User: The target is Phenylacetic acid degradation-related protein, from Spirochaeta thermophila.

Target sequence: MGDRIRNPYVGIEGYRCFGCAPHNPVGLRMSFEVEGEEVVCRWEPREELQGYYRVLHGGIQATLLDEAGSWVVFALVGTSGTTQELQVSYERPVYVDRGALTVRARLSHMEGHLAHVEGVIEDGEGRVCARGRMVYFTVPEHIARRRFFYPGREAFLEGATGDR

Starting binder: MTLMERIDRLEDAIADLIIEIGQNERTMSPAERERKLARLDRLIRRFARAYRRLPRRERREAEATGGLAEALIEVATAYFGLPVKDLLRN

A model of the two together, with the target as the first chain:
Amino acid sequence: MGDRIRNPYVGIEGYRCFGCAPHNPVGLRMSFEVEGEEVVCRWEPREELQGYYRVLHGGIQATLLDEAGSWVVFALVGTSGTTQELQVSYERPVYVDRGALTVRARLSHMEGHLAHVEGVIEDGEGRVCARGRMVYFTVPEHIARRRFFYPGREAFLEGATGDR
Amino acid sequence: MTLMERIDRLEDAIADLIIEIGQNERTMSPAERERKLARLDRLIRRFARAYRRLPRRERREAEATGGLAEALIEVATAYFGLPVKDLLRN
Repeated sequence: MGDRIRNPYVGIEGYRCFGCAPHNPVGLRMSFEVEGEEVVCRWEPREELQGYYRVLHGGIQATLLDEAGSWVVFALVGTSGTTQELQVSYERPVYVDRGALTVRARLSHMEGHLAHVEGVIEDGEGRVCARGRMVYFTVPEHIARRRFFYPGREAFLEGATGDR
Repeated sequence: MTLMERIDRLEDAIADLIIEIGQNERTMSPAERERKLARLDRLIRRFARAYRRLPRRERREAEATGGLAEALIEVATAYFGLPVKDLLRN
């Protein structure tokens, strides 16, 4: 069980992120925790997101990985930016009707301003079904605040210690 | 348009171009990169000229609330190698 991360973007007017907005009815509605150096999301697939019959669409799996990677940048690197590259390897079918998945992502290293992030999608038995390698072009925090409405790292981590 | 509004528009244009260059830096042709960096240099110099015309009070307010000018110089100099380091001095 990791430390819960807040979603501070919820307060922003017009916020409708396909990945993480909790009240986007067509979105994935991901929420995140920090476990050590990883961002973790437990996520229940929905049948409307299948590609092949009962198999979670590969594009949705890519989105899960990219969103988790972005949250590594937000919460652990402490800025925002844009996805420069997203590479996904699909190793096992992910079924929409076999229970929750776990999406994990971690910072591999920084290459100057480029954040290299690795992620996996695991099934309910902990088997890796997909792997992601992402590169994010990060910007100084001031640009992130102006262009991406980034609220600062502290906004994601408030209340982790039971502050109510 | 006020001087402050012009400065804001230049900041937005600079930030947009920085993001565009960074987003595409691994696939952009050398010629395209050169053209975009030349445009970025021109925008930053226009911004710096406009910024230096601000009354001192307004400059202090901008510095206190943002630091975007410093971030723009940091990215232009450190990320892309543009010779813009001292443009905001004075």

Advisor: All structures and binding effects here are model predictions, not experimental findings.

User: In the binder's fourth helix, Leu72 rests against target Ile143. What happens with alanine in place of Leu72?

Advisor: Predicted affinity is lower, with no reliable pose, so the starting design remains the current lead. Alanine is probably too short to cover the hydrophobic Ile143.

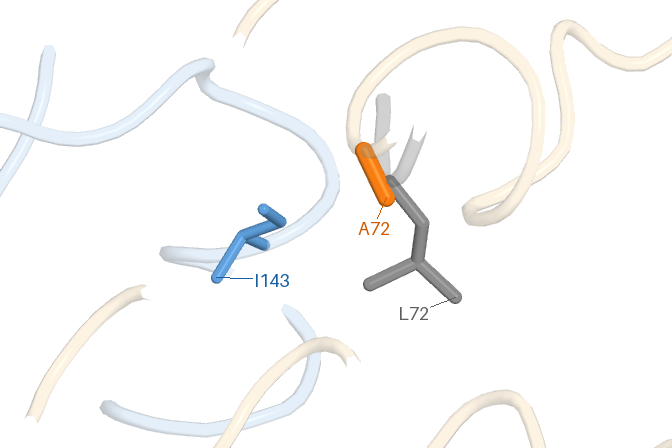
Alanine in place of Leu72 beside Ile143, with the old side chain gray, the new one orange and target residues blue. In every panel, a dashed line is a polar contact in that particular model; the text counts only contacts that most of the models share.

User: What about phenylalanine in place of Ala15, which touches target Arg147 from the first helix?

Advisor: Computed binding goes up, making this the current lead. The ring reaches target Ile143, Arg147 and Phe148, and the added nonpolar contact apparently outweighs three lost salt bridges.

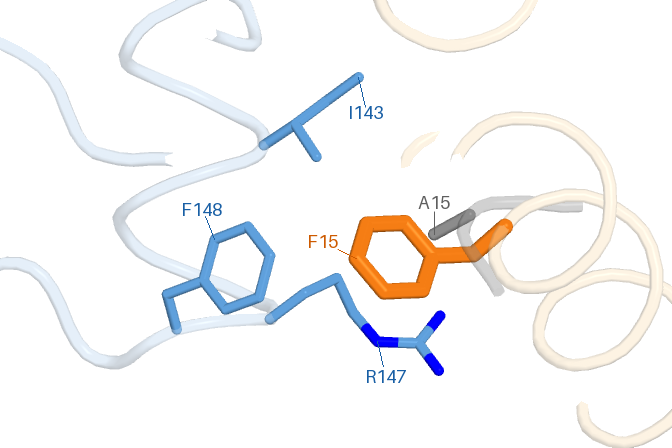
Phenylalanine in place of Ala15, with target Ile143, Arg147 and Phe148.

User: One turn along, Ile19 now contacts target Phe137. Phenylalanine in place of Ile19?

Advisor: That is predicted to weaken binding sharply. The ring meets target Thr82 instead, suggesting it fits poorly in isoleucine's space.

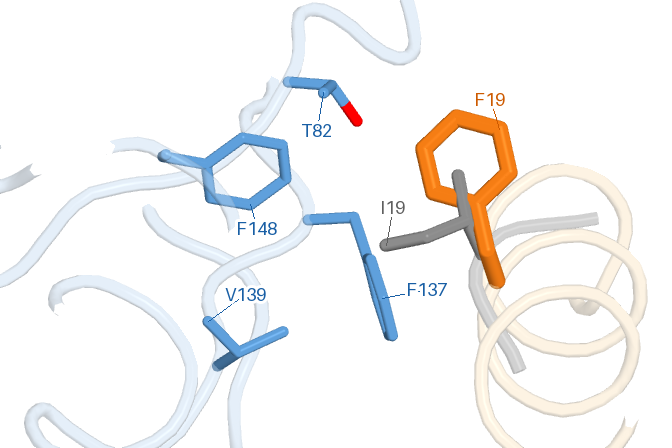
Phenylalanine in place of Ile19, with target Thr82, Phe137, Val139 and Phe148.

User: Take alanine in place of Phe15, which covers target Ile143, Arg147 and Phe148, plus serine in place of Gly22, whose backbone hydrogen-bonds to target Gln84.

Advisor: Predicted affinity is much lower, and the pose is uncertain. Losing the ring or crowding the backbone contact could each be responsible.

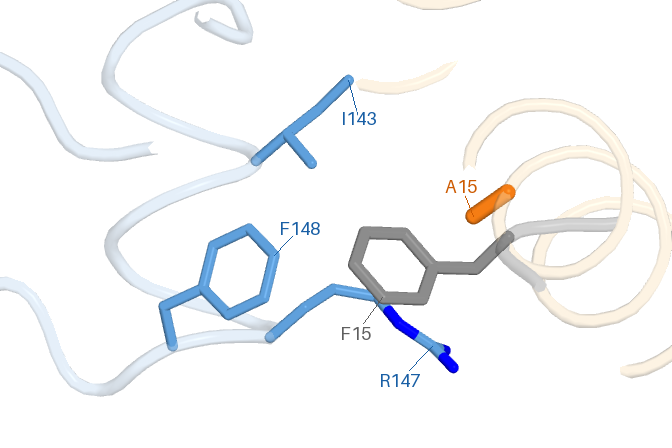
Alanine in place of Phe15, with target Ile143, Arg147 and Phe148.

User: And glutamate in place of Ala78, a fourth-helix residue with no lasting target contact?

Advisor: Computed binding is essentially unchanged, so Ala78 stays. Glutamate finds no steady partner either, which probably explains the tolerance.

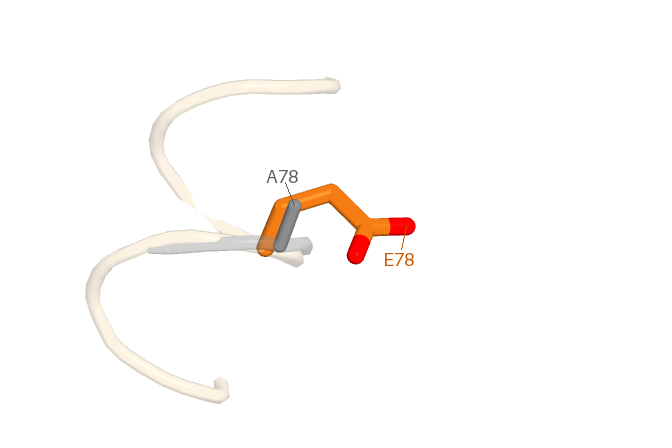
Glutamate in place of Ala78, with no target residue near enough to draw.

User: Nearby Phe80 only grazes target Phe137. What does isoleucine in place of Phe80 do?

Advisor: Computed binding goes down steeply, leaving no dependable pose. So faint a contact hardly explains that, though the ring may support the binder's own fold.

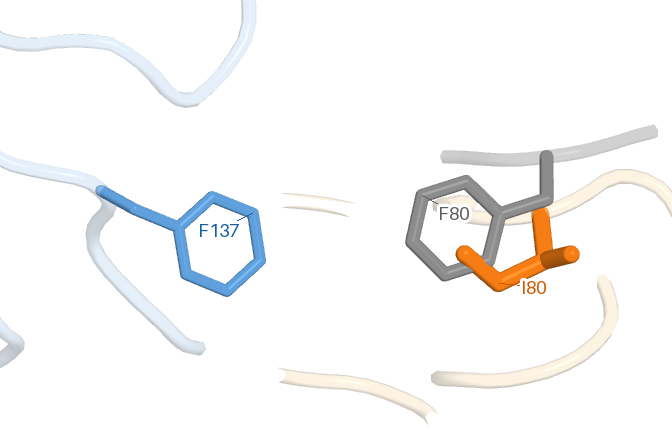
Isoleucine in place of Phe80, with target Phe137.

User: Consider aspartate in place of Phe15, against target Ile143, Arg147 and Phe148, with tryptophan in place of Gly66, a loop residue brushing target Arg146.

Advisor: The pair is predicted to weaken binding greatly, and its placement is unreliable. A charge on a nonpolar patch or a bulky ring in the loop could explain it.

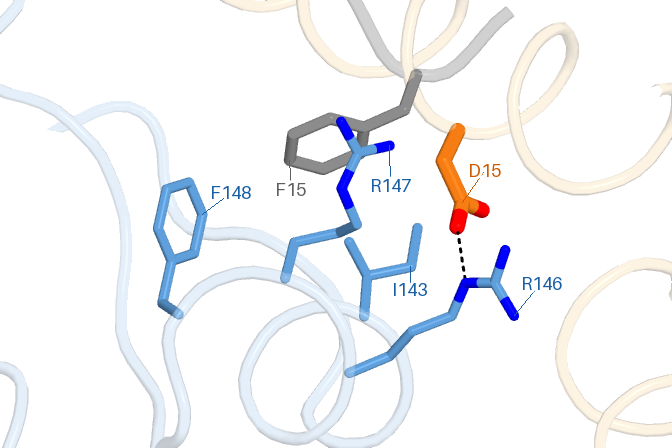
Aspartate in place of Phe15, with target Ile143, Arg146, Arg147 and Phe148.

User: How about serine in place of Gly22, backbone-bonded to target Gln84, with tyrosine in place of Glu25, a loop residue that touches and hydrogen-bonds to target His113?

Advisor: Predicted affinity is far lower, with no trustworthy pose. Both mutants containing Ser22 fare badly, hinting at limited room, but neither isolates it.

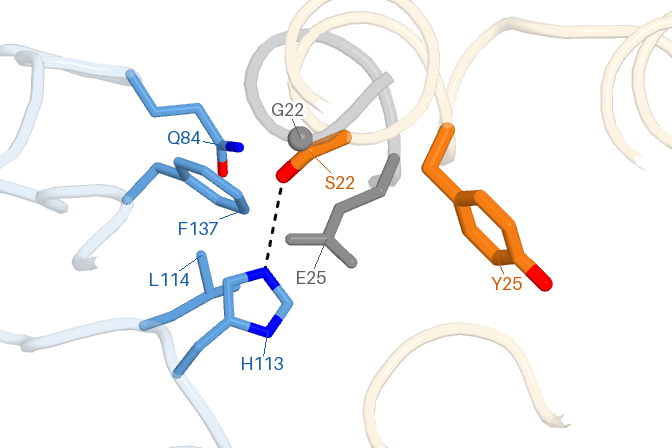
Serine in place of Gly22 and tyrosine in place of Glu25, with target Gln84, His113, Leu114 and Phe137.

User: What about just glutamine in place of Glu25, at that same contact with target His113?

Advisor: Computed binding goes down substantially. Gln25 only skims target Gln84 and His113, and the hydrogen bond disappears. Since the shapes are similar, the charged carboxylate is probably the better partner for histidine.

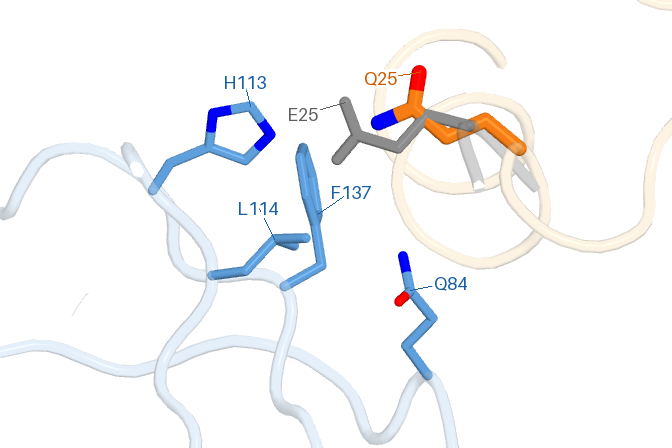
Glutamine in place of Glu25, with target Gln84, His113, Leu114 and Phe137.

User: In the first helix, Asp12 forms a salt bridge with target Arg147. Asparagine in place of Asp12?

Advisor: Predicted affinity is about the same, and Asp12 is kept. Asparagine hydrogen-bonds to that arginine, so a neutral polar partner seems sufficient.

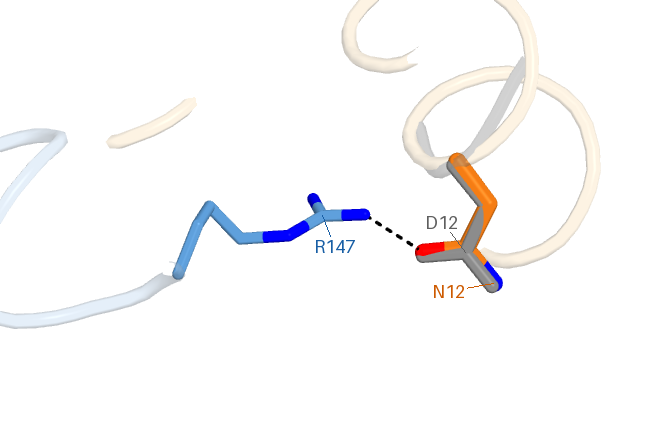
Asparagine in place of Asp12, with target Arg147.

User: Suppose we put alanine in place of Asn24, in the first helix, and arginine in place of Glu70, in the fourth. Neither old residue steadily touches the target.

Advisor: This is predicted to strengthen binding, and both replacements join the current lead. Neither makes steady contact, and binder Gln23 loses its hydrogen bond to target Thr82, so contacts don't explain the gain. Helix stabilization is possible, but neither replacement can be credited alone.

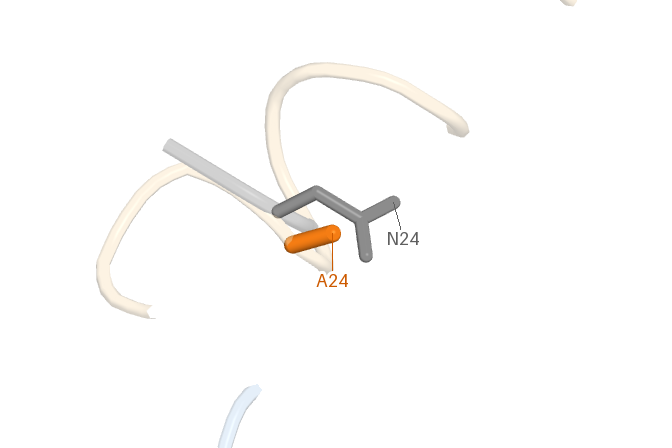
Alanine in place of Asn24, with no target residue near enough to draw.

User: Tyr79, in the fourth helix, lies against target His113, Phe137 and Pro140 and hydrogen-bonds to the target's Thr138 backbone. What about histidine in place of Tyr79?

Advisor: Computed binding goes down. Histidine touches target His113, Leu114 and Phe137 but misses Pro140 and the backbone bond, probably because it lacks tyrosine's reach and hydroxyl.

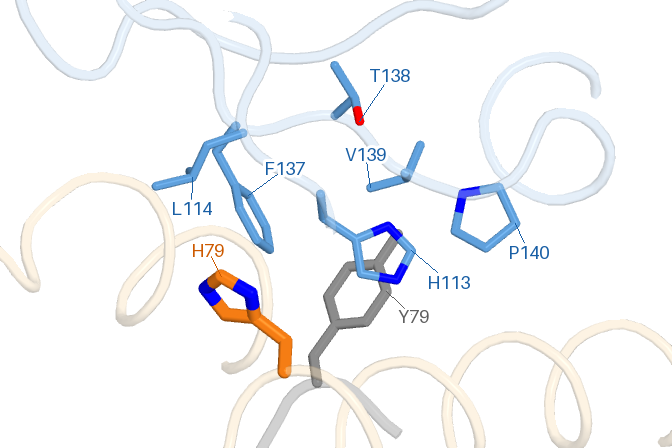
Histidine in place of Tyr79, with target His113, Leu114, Phe137, Thr138, Val139 and Pro140.

User: And isoleucine in place of Phe15, on target Ile143, Arg147 and Phe148?

Advisor: Predicted affinity is higher, and this becomes the current lead. Ile15 contacts target Ile143, Arg146 and Arg147. Binder Glu11 and Asp12 regain salt bridges to Arg146, although Asp12 loses its bridge to Arg147. Isoleucine plausibly supplies nonpolar contact while letting the helix settle against Arg146.

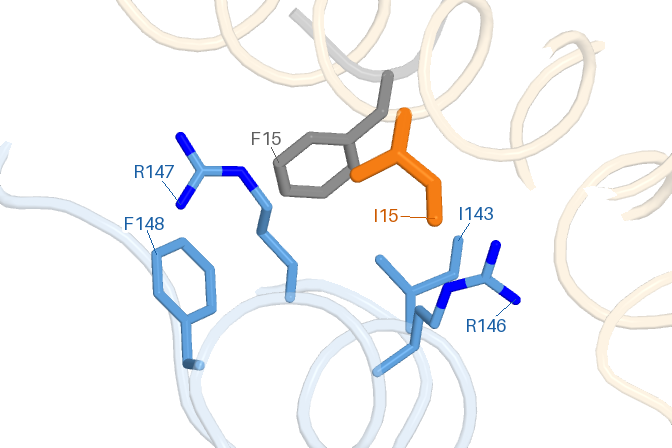
Isoleucine in place of Phe15, with target Ile143, Arg146, Arg147 and Phe148.

User: Val75 sits on target Pro140 from the fourth helix. How does leucine in place of Val75 fare?

Advisor: It is predicted to weaken binding considerably. Leucine adds contact with target His113, but binder Ala71 loses target Pro140 and Ile143, as though the longer side chain props the helix away.

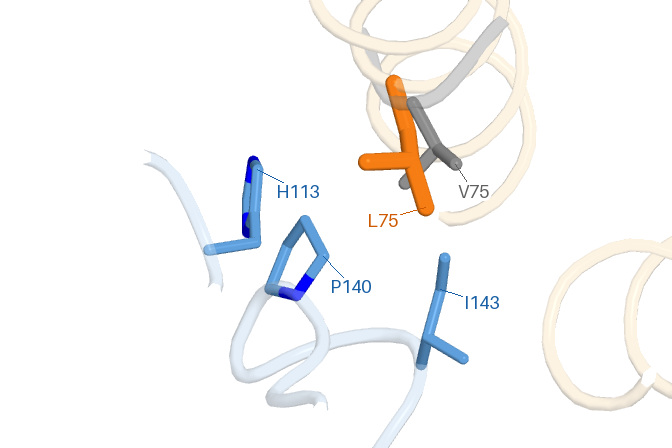
Leucine in place of Val75, with target His113, Pro140 and Ile143.

User: What about methionine in place of Ile18, which meets target Phe137 from the first helix?

Advisor: Predicted affinity is lower. Methionine scarcely reaches Phe137, and binder Tyr79 loses its bond to the target backbone. A flexible chain may fill this space less snugly.

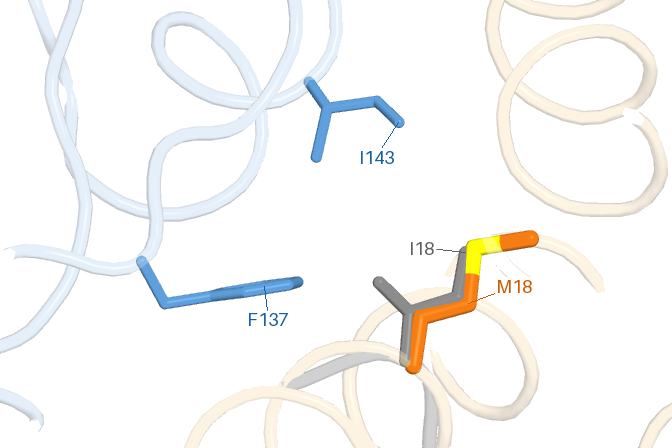
Methionine in place of Ile18, with target Phe137 and Ile143.

User: And alanine in place of Ile15, which spans target Ile143, Arg146 and Arg147?

Advisor: Computed binding goes down markedly. Alanine retains only Arg147, supporting the idea that this position needs a sizeable hydrophobic group reaching Ile143.

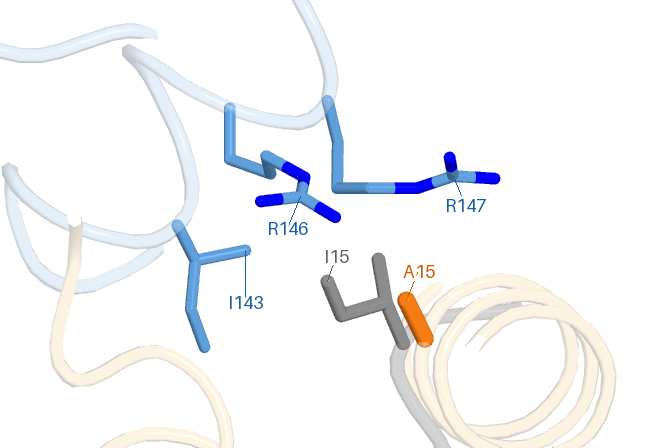
Alanine in place of Ile15, with target Ile143, Arg146 and Arg147.

User: Leu68, in the fourth helix, nestles against target His142, Ile143 and Arg146. Tyrosine in place of Leu68?

Advisor: Predicted affinity is much lower. Of those contacts, tyrosine keeps only His142, probably because its long, rigid ring cannot tuck in like leucine.

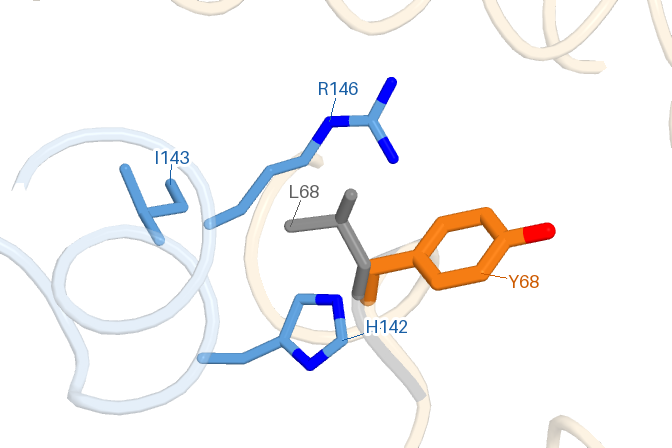
Tyrosine in place of Leu68, with target His142, Ile143 and Arg146.

User: What about threonine in place of Ile18, on target Phe137, together with aspartate in place of Glu25, hydrogen-bonded to target His113?

Advisor: Together they are predicted to weaken binding. Thr18 hardly touches Phe137, while Asp25 loses the His113 bond and merely brushes target Gln84. Both may be too short, though their effects cannot be separated.

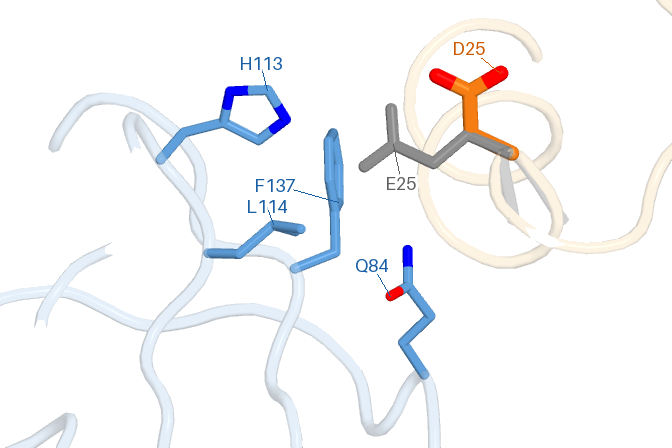
Aspartate in place of Glu25, with target Gln84, His113, Leu114 and Phe137.

User: Which design comes out best overall?

Advisor: The one with isoleucine in place of Ala15, alanine in place of Asn24 and arginine in place of Glu70. Its predicted affinity is far higher than the starting design's, and its interface is modelled with confidence.

Final binder: MTLMERIDRLEDAIIDLIIEIGQAERTMSPAERERKLARLDRLIRRFARAYRRLPRRERREAEATGGLARALIEVATAYFGLPVKDLLRN

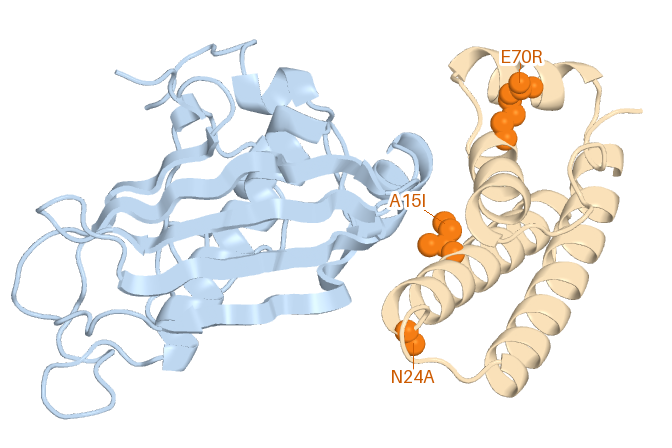
The final complex, with the target pale blue, the binder pale orange and side chains that differ from the start as orange spheres.

User: What does this target want from a binder?

Advisor: The predictions favor closely fitted hydrophobic side chains around target Ile143, Pro140 and Phe137. On the binder, that means isoleucine at 15, 18 and 19, leucine at 68 and 72, compact valine at 75 and phenylalanine at 80. Position 79 suits tyrosine, which combines ring contact with a hydrogen bond to the target backbone.

Polar contacts border this patch. Binder Glu25 appears to need its charge, and perhaps its length, for target His113. Binder Glu11, Asp12 and Asp16 pair with target Arg146 and Arg147, though position 12 tolerated asparagine. Binder Gly22 and Gly66 bond to the target through their backbones and are prudent to keep, although neither was changed alone.

The predictions argue against shrinking 15 or 72 to alanine, enlarging 19, 68 or 75, or neutralizing 25. Extra bulk seems to help only where there is space for it, as at 15, and even there isoleucine is favored over phenylalanine.